Side-chain changes in a minibinder designed against VirS

The target is the HTH-type transcriptional regulator VirS from Acinetobacter stercoris, or possibly one domain of it.

Target sequence: MNIKKSTSDKILFNFLAQYADEVLDKVPKRIDFIENVKAAILKSIVNGHPTIYVVAEYLNLPIRSLQNKLKSRNVTFQELMNEIRLFLAKKYLLEDHRSILEVSHLLGYKEQTSFIRAFKTWTGESPMRWREKH

Starting binder sequence: MSEEEKKILKENPEKLNEIPELIVKLVKKGVGTLDGNLFMIELKKAKSLEEQEKVLKKYDKTFEKMEKEAEQ

Here is the predicted structure of the unmutated complex.
């Protein structure tokens, strides 16, 4: 795909990025609270600040309200964070140029061994062995 | 994009038809999913047309899988 051959293509390509952003803002945020929290967690990890404080700010909720709403739905913030980290780990592990160390950093782990341990807990195998199968 | 450009496109929706069909499909199919949200976050963070193109190529197969799953 090559859409950057002309000035018109550049304007439309940049509009697509901004249009996608506006579409994301206009998706009904009341459809499912848990899905909204998952989306906010995803954004926090990709932007490098995976904390309940940042997620609560994205949702425009006090942290206590966020925790209470999650509790009423029988789920914890850490459980959702782990789910999204696993989702992203699988995406990043399949990118050929990324080392296990780089994947751990992208997910917000200070130490590669912490990521390896967590991934084994989630999937039953190391990130390296999992990537070999895929 | 400027406010003027946004207004022109909002008032002239046919200009969206000039966007490659694949890009429009990726945006529409990605709404409300983790894969779609990730795609749009990465596309927004791209700092050059080269980076945007890499993101688009990266997600071609992801959306093919989403279409297959959505057929159920």
């Amino acid at each position: 795909m090559n859409i950057k051959k002309s000035t018109s293509d550049k304007i439309l390509f940049n509009f697509l990025a901004q249009y996608a952003d506006e579409v994301l803002d206009k998706v009904p945020k009341r459809i499912d609270f848990i899905e909204n929290v998952k989306a906010a967690i995803l954004k926090s990890i990709v932007n490098g600040h995976p904390t309940i404080y940042v997620v609560a700010e994205y949702l425009n909720l006090p942290i206590r309200s966020l925790q209470n709403k999650l509790k009423s739905r029988n789920v914890t913030f850490q459980e959702l964070m782990n789910e999204i980290r696993l989702f992203l780990a699988k995406k990043y592990l399949l990118e050929d140029h990324r080392s296990i160390l780089e994947v751990s950093h992208l997910l917000g782990y200070k130490e590669q061994t912490s990521f390896i341990r967590a991934f084994k807990t989630w999937t039953g195998e190391s990130p390296m062995r999992w990537r070999e199968k895929h | 994009m400027s406010e003027e450009e946004k207004k022109i496109l909002k008032e002239n929706p046919e200009k969206l038809n000039e966007i490659p069909e694949l890009i429009v499909k990726l945006v529409k199919k990605g709404v409300g999913t983790l894969d779609g949200n990730l795609f749009m976050i990465e596309l927004k963070k791209a700092k050059s047309l080269e980076e945007q193109e890499k993101v688009l190529k990266k997600y071609d197969k992801t959306f093919e899988k989403m279409e297959k799953e959505a057929e159920q």

All structures and outcomes here are computed, with each mutant judged by a prediction model's score and none by experiment.

The starting binder serves as the reference, the best design so far, against which a mutant is compared. With Glu53→Asp, in the binder's fourth helix, predicted binding is essentially unchanged. Neither acid makes a steady contact with VirS. Elsewhere, binder Glu5 reaches target Ile11 while binder Ile19 leaves target Leu12 and Phe15, to no net effect. The change is not kept.

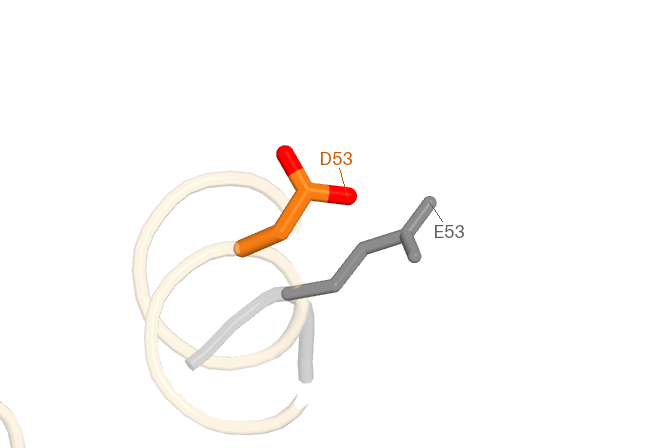
Glu53→Asp, with the old binder overlaid on the new pose and no target residue near enough to draw; in close-ups the old side chain is gray, the new one orange and target residues blue. The close-ups each come from a single predicted structure, whose polar contacts are dashed; the text counts only contacts that most of the models share.

Leu22→Val, in the second helix, is neither favored nor disfavored by the calculation. Both side chains stay clear of the target, so the smaller one has no interface packing to lose. The reference stays the same.

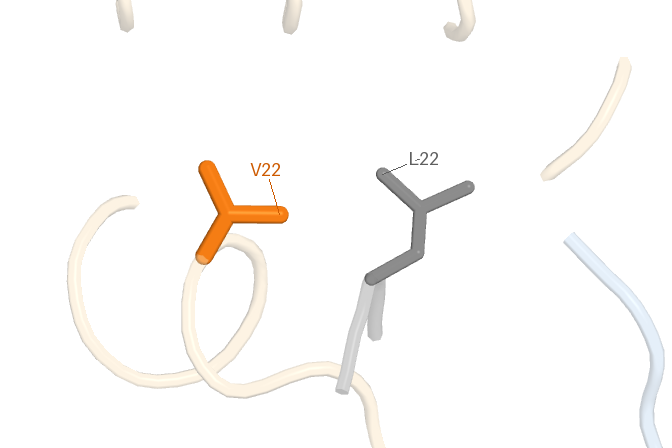
Leu22→Val, with the old binder overlaid on the new pose and no target residue within range.

The first-helix mutant Glu5→Asn is on a par with the reference by the score. The glutamate has no lasting partner, whereas the shorter, neutral asparagine rests against target Asn14. This polar contact appears to add little, and glutamate is retained.

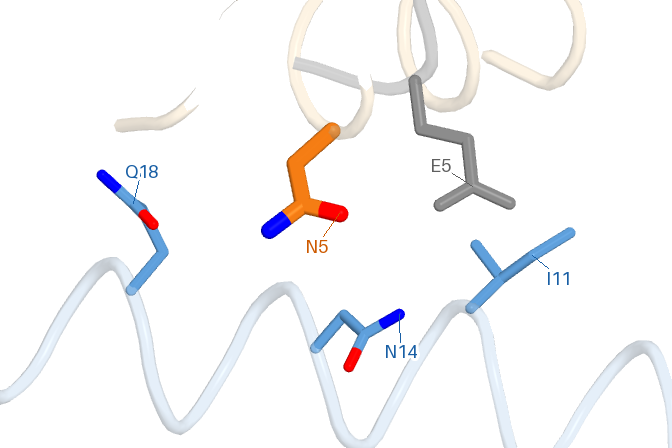
Glu5→Asn with target Ile11, Asn14 and Gln18.

Leu9→Ser, in the same helix, leaves predicted binding about where it was. Leucine lies against target Phe15; the small, polar serine gives up that contact, and the binder shifts on the target. The contact thus seems dispensable in this design, though serine brings no advantage and is not adopted.

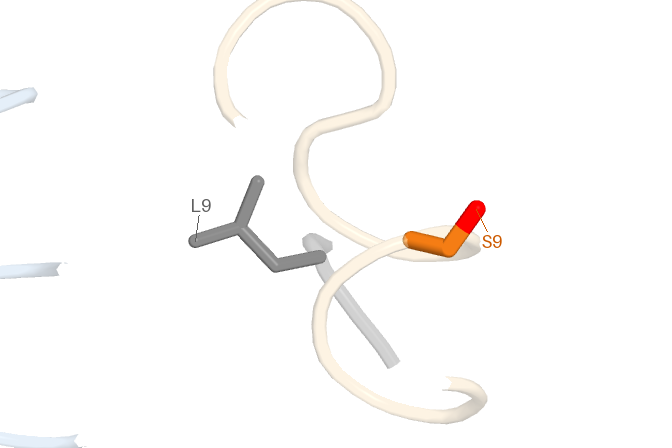
Leu9→Ser, with the old binder overlaid on the new pose and no target residue close enough to show.

Ile23→Gln, in the second helix, performs much like the reference in silico. Isoleucine has no steady partner, and the longer glutamine extends to target Tyr19. Binder Glu42 also comes near target Glu95, and repulsion between these acids may offset any gain. Isoleucine stays.

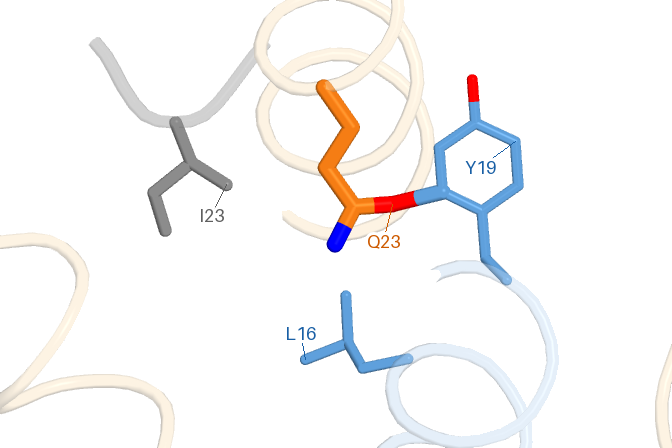
Ile23→Gln beside target Leu16 and Tyr19, with the old binder overlaid on the new pose.

With Leu34→Glu, in the third helix, predicted binding is weaker, and the change is rejected. Leucine sits against target Ile84 and Phe87, while the mutant cannot be placed on the target with confidence. A carboxylate gives up favorable hydration when pressed against such nonpolar groups, which probably accounts for the loss.

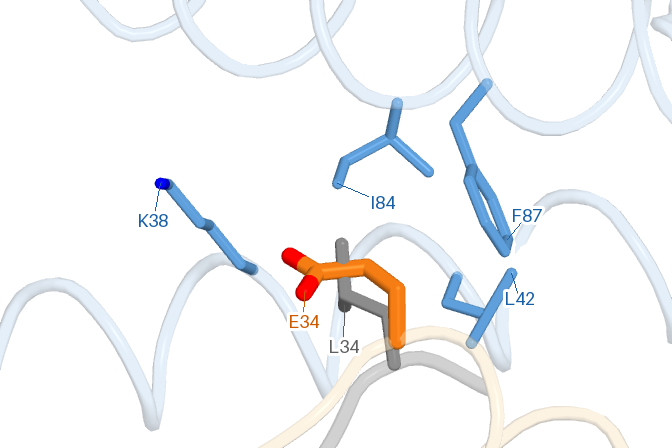
Leu34→Glu with target Lys38, Leu42, Ile84 and Phe87.

For Lys58→Arg, in the fourth helix, predicted binding is about the same. Lysine forms a salt bridge with target Glu95 but also lies near the like-charged target Arg98. Arginine only grazes Glu95, and binder Ile19 and Val27 lose their respective contacts with target Phe15 and Tyr19. The salt bridge appears to contribute modestly at most. Lysine remains in the reference.

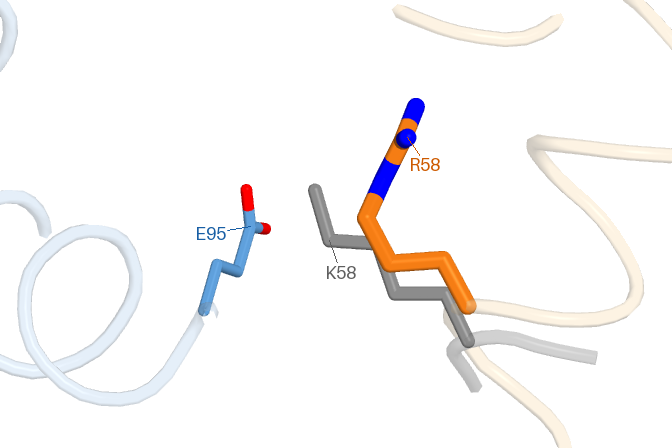
Lys58→Arg with target Glu95.

Leu22→Phe is neutral in the calculation and is set aside. The aromatic ring, like leucine and valine at this position, finds no steady hold on VirS. Hydrophobic bulk seems to matter little where it does not meet the target.

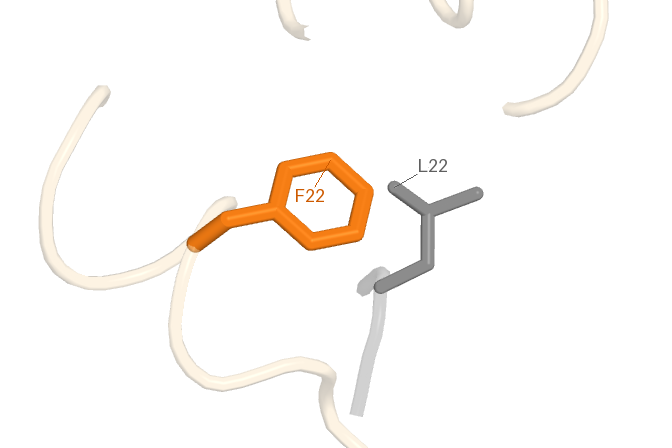
Leu22→Phe, with the old binder overlaid on the new pose and no target residue nearby to draw.

The third-helix mutant Leu43→Asp underperforms in silico and is discarded. Leucine has no steady target contact here, yet with aspartate the model finds no reliable arrangement of the complex. The contacts do not explain this. Aspartate is charged and a poor helix former, so it may unsettle the binder's own structure.

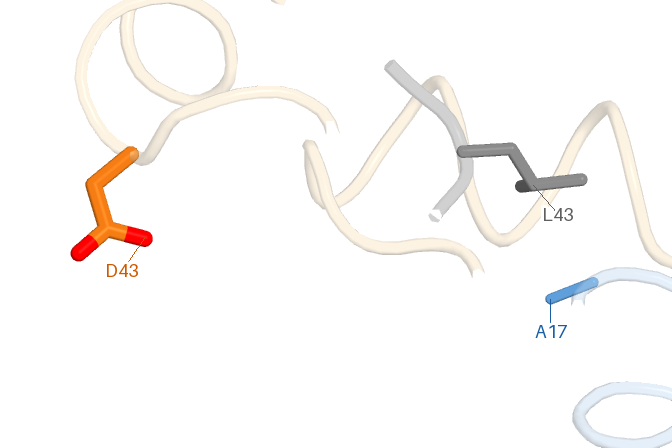
Leu43→Asp near target Ala17, with the mutant overlaid on the earlier design's pose.

Leu56→Phe, in the fourth helix, is level with the reference by the score. The ring reaches target Phe13, which leucine does not steadily touch, while binder Val27 parts from target Tyr19. The new aromatic pairing yields no net benefit and is not carried forward.

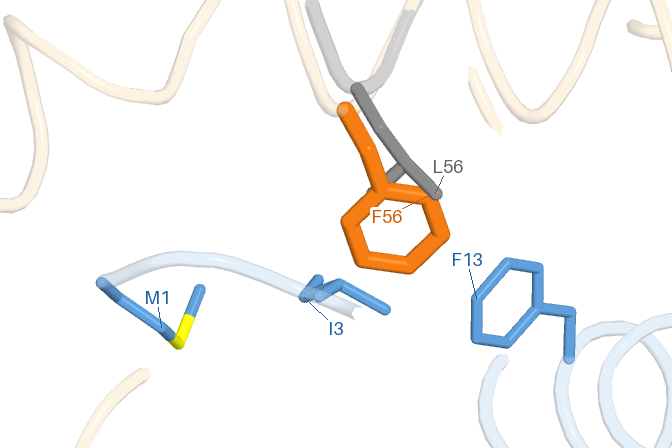
Leu56→Phe with target Met1, Ile3 and Phe13.

With Lys45→Ser, in the third helix, predicted binding is much stronger. Lysine leans on target Val46 and hydrogen-bonds to its backbone, whereas serine makes no steady contact. The binder shifts: its Glu5, Ile8 and Pro20 now meet target Ile11, Ser8 and Tyr19, respectively, while its Ile19 leaves target Leu12 and Phe15 and its Val27 leaves Tyr19. The long lysine may have held the binder in a poorer position despite its hydrogen bond. This mutant becomes the reference.

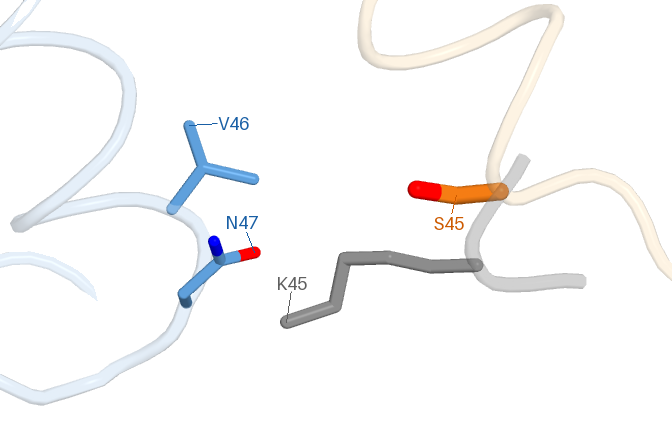
Lys45→Ser with target Val46 and Asn47.

Ile41→Arg, one helical turn from Ser45, is strongly disfavored by the calculation. Isoleucine nestles against target Leu42, Lys43 and Val46. Arginine keeps only Lys43 and adds a hydrogen bond to target Asn47, while binder Leu38 also loses hold of target Leu42. One polar bond seems a poor exchange for this nonpolar packing, and the positive charge beside Lys43 may add to the cost. Isoleucine is retained.

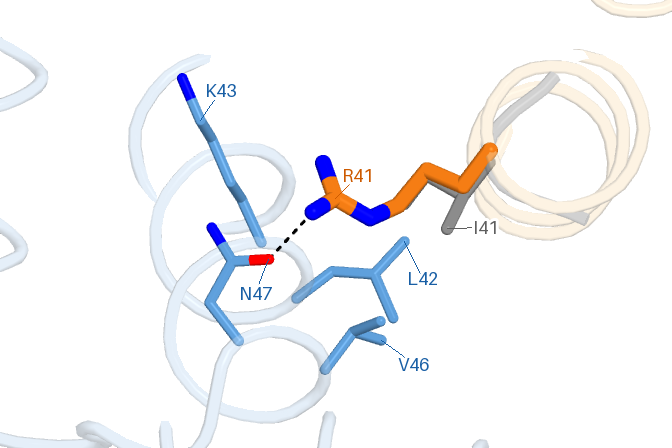
Ile41→Arg with target Leu42, Lys43, Val46 and Asn47.

Glu5→Gln is inferior by the score and is not kept. In the current reference, glutamate lies against target Ile11; glutamine meets target Tyr19 instead. Binder Ile8 trades target Ser8 for Phe15, and binder Met1 loses Phe15. Asparagine also removed the charge and was tolerated, but in a design where Glu5 had no steady contact. The penalty may therefore reflect a rearranged first helix more than a need for an acid.

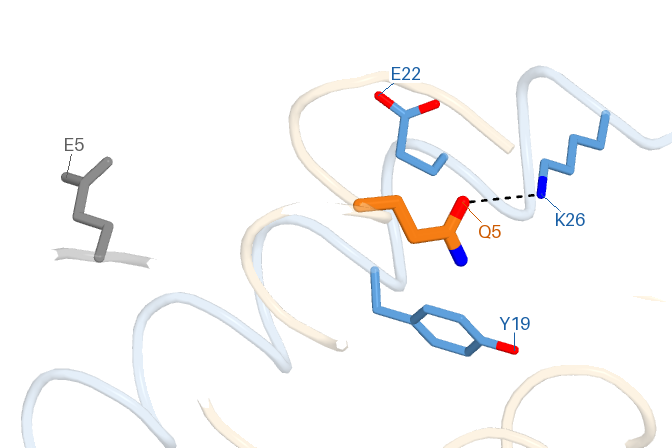
Glu5→Gln with target Tyr19, Glu22 and Lys26, the old binder overlaid on the new pose.

Leu38→Gly, in the third helix, greatly reduces predicted binding. Leucine fits against the hydrophobic cluster of target Leu42, Phe87 and Leu88, and without it no dependable placement emerges. Glycine leaves that surface uncovered and also tends to destabilize helices, so both effects may contribute. The reference is unchanged.

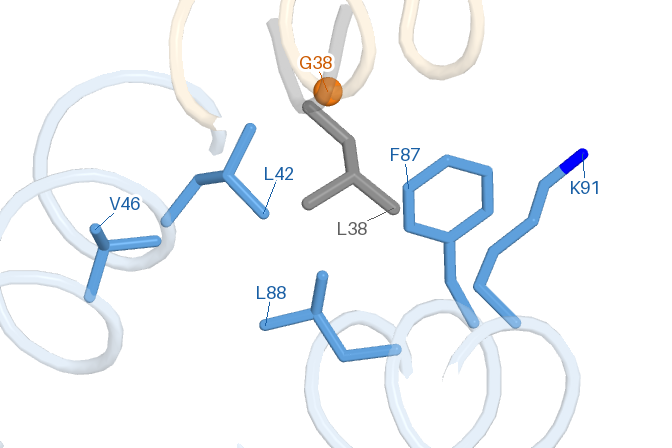
Leu38→Gly with target Leu42, Val46, Phe87, Leu88 and Lys91.

Leu34→Val underperforms by a wide margin in silico and is rejected. Valine still touches target Phe87 but exchanges target Ile84 for Leu42. It is nonpolar like leucine, but shorter and branched next to the backbone. Taken with the glutamate mutant, this suggests that the site needs leucine's reach and shape as well as its hydrophobicity.

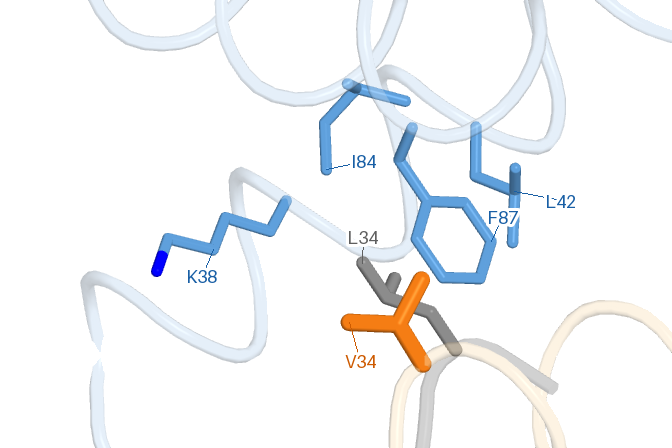
Leu34→Val with target Lys38, Leu42, Ile84 and Phe87.

For Leu49→Asn, in the fourth helix, predicted binding is much weaker. Leucine spans target Asp9, Leu12 and Phe13, while asparagine keeps only Asp9. The binder moves, and its Glu5 and Ile8 come away from target Ile11, with Ile8 also leaving target Ser8. New contacts arise, including binder Ile19 with target Leu12 and binder Leu43 with target Leu16, but do not compensate. An amide is probably a poor cover for this nonpolar patch, and leucine stays.

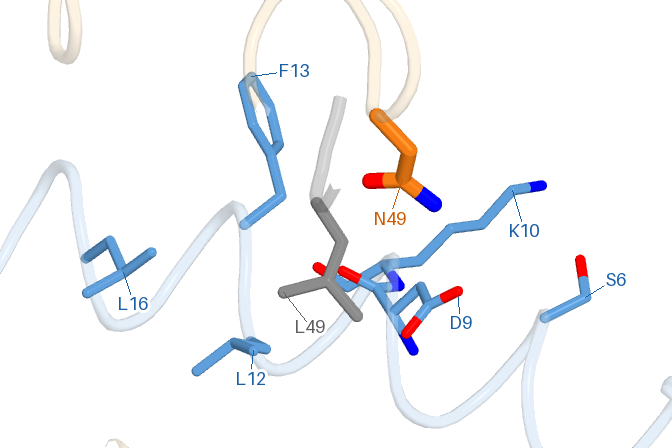
Leu49→Asn with target Ser6, Asp9, Lys10, Leu12, Phe13 and Leu16.

Pro20→Met, in the second helix, is favored by the calculation. Proline touches only target Tyr19, whereas the long, flexible methionine lies against both Tyr19 and Phe15. Binder Glu4 and Lys44 gain contacts with target Ile11 and Asp21, respectively, and binder Leu49 loses target Asp9. Methionine suits aromatic surfaces and restores a backbone NH to the helix, and either could explain the gain. The new reference carries both Ser45 and Met20.

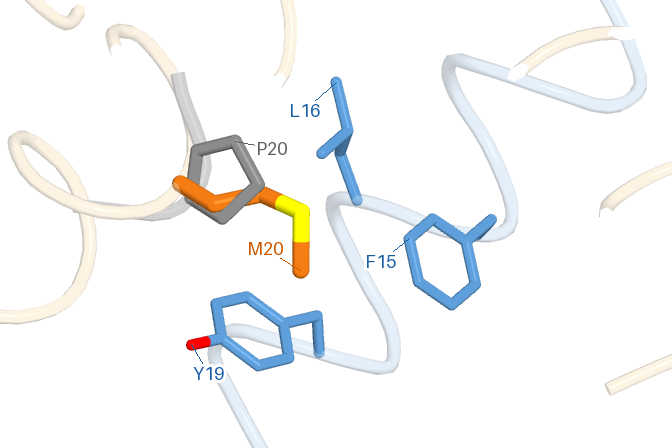
Pro20→Met with target Phe15, Leu16 and Tyr19.

With Asn12→His, in the loop between the first two helices, predicted binding is essentially unchanged. Neither residue engages the target steadily, and the loss of contact between binder Leu38 and target Phe87 has no evident cost. Asparagine is retained.

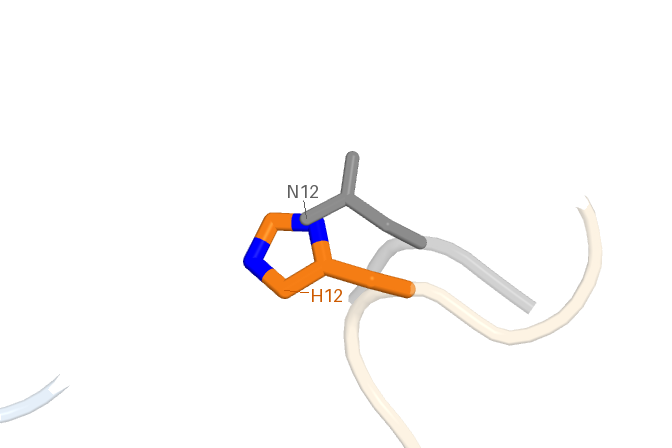
Asn12→His, with no target residue close enough to draw.

Gln52→Met, in the fourth helix, is superior by the score. Glutamine rests on target Phe13 and hydrogen-bonds to its backbone. Methionine gives up that bond but covers target Phe13, Leu16 and Ala17. Binder Leu9, Asn12 and Leu16 gain contacts with target Ile11, Leu12 and Leu16, respectively, while binder Met1, Glu4 and Ile23 each lose one. A nonpolar chain of similar length appears to suit this hydrophobic face better than an amide, and the change is kept.

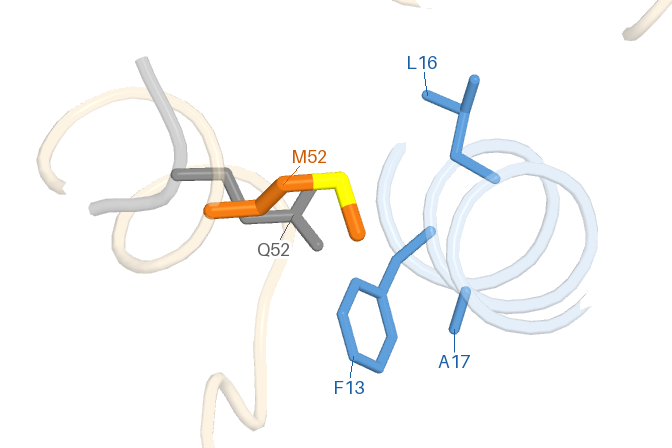
Gln52→Met with target Phe13, Leu16 and Ala17.

The best design overall is thus Pro20→Met/Lys45→Ser/Gln52→Met. Its predicted binding is much stronger than that of the starting binder, and its interface is modelled with confidence.

Final binder sequence: MSEEEKKILKENPEKLNEIMELIVKLVKKGVGTLDGNLFMIELKSAKSLEEMEKVLKKYDKTFEKMEKEAEQ

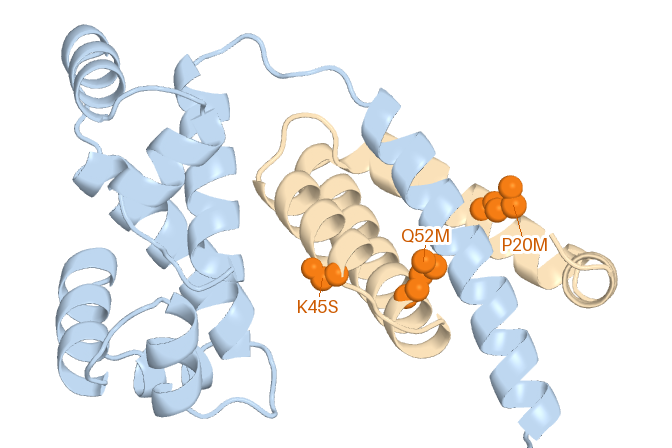
The whole final complex, with the target pale blue, the binder pale orange and the side chains that differ from the start as orange spheres.

The predictions favor a binder that covers two largely hydrophobic surfaces of VirS. One is formed by target Leu42, Val46, Ile84, Phe87 and Leu88, and is met by binder Leu34, Leu38 and Ile41, where full-sized aliphatic side chains do best. The other runs along the target helix from Ser8 to Leu24. Here the calculation favors binder Leu49 near target Leu12, and long, flexible nonpolar chains at binder positions 20, against target Phe15 and Tyr19, and 52, against target Phe13, Leu16 and Ala17.

Around these anchors, the predictions prefer a small serine to lysine at binder position 45, leucine to aspartate at 43, and glutamate to glutamine at 5. Salt bridges from binder Asp35 to target Lys91 and from binder Lys58 to target Glu95 persist, but the first is untested and the second seems minor. Binder positions 12, 22 and 53 tolerate the changes tried. What the predictions advise against is shortening the hydrophobic anchors, making them polar or charged, or giving up their packing for a single hydrogen bond.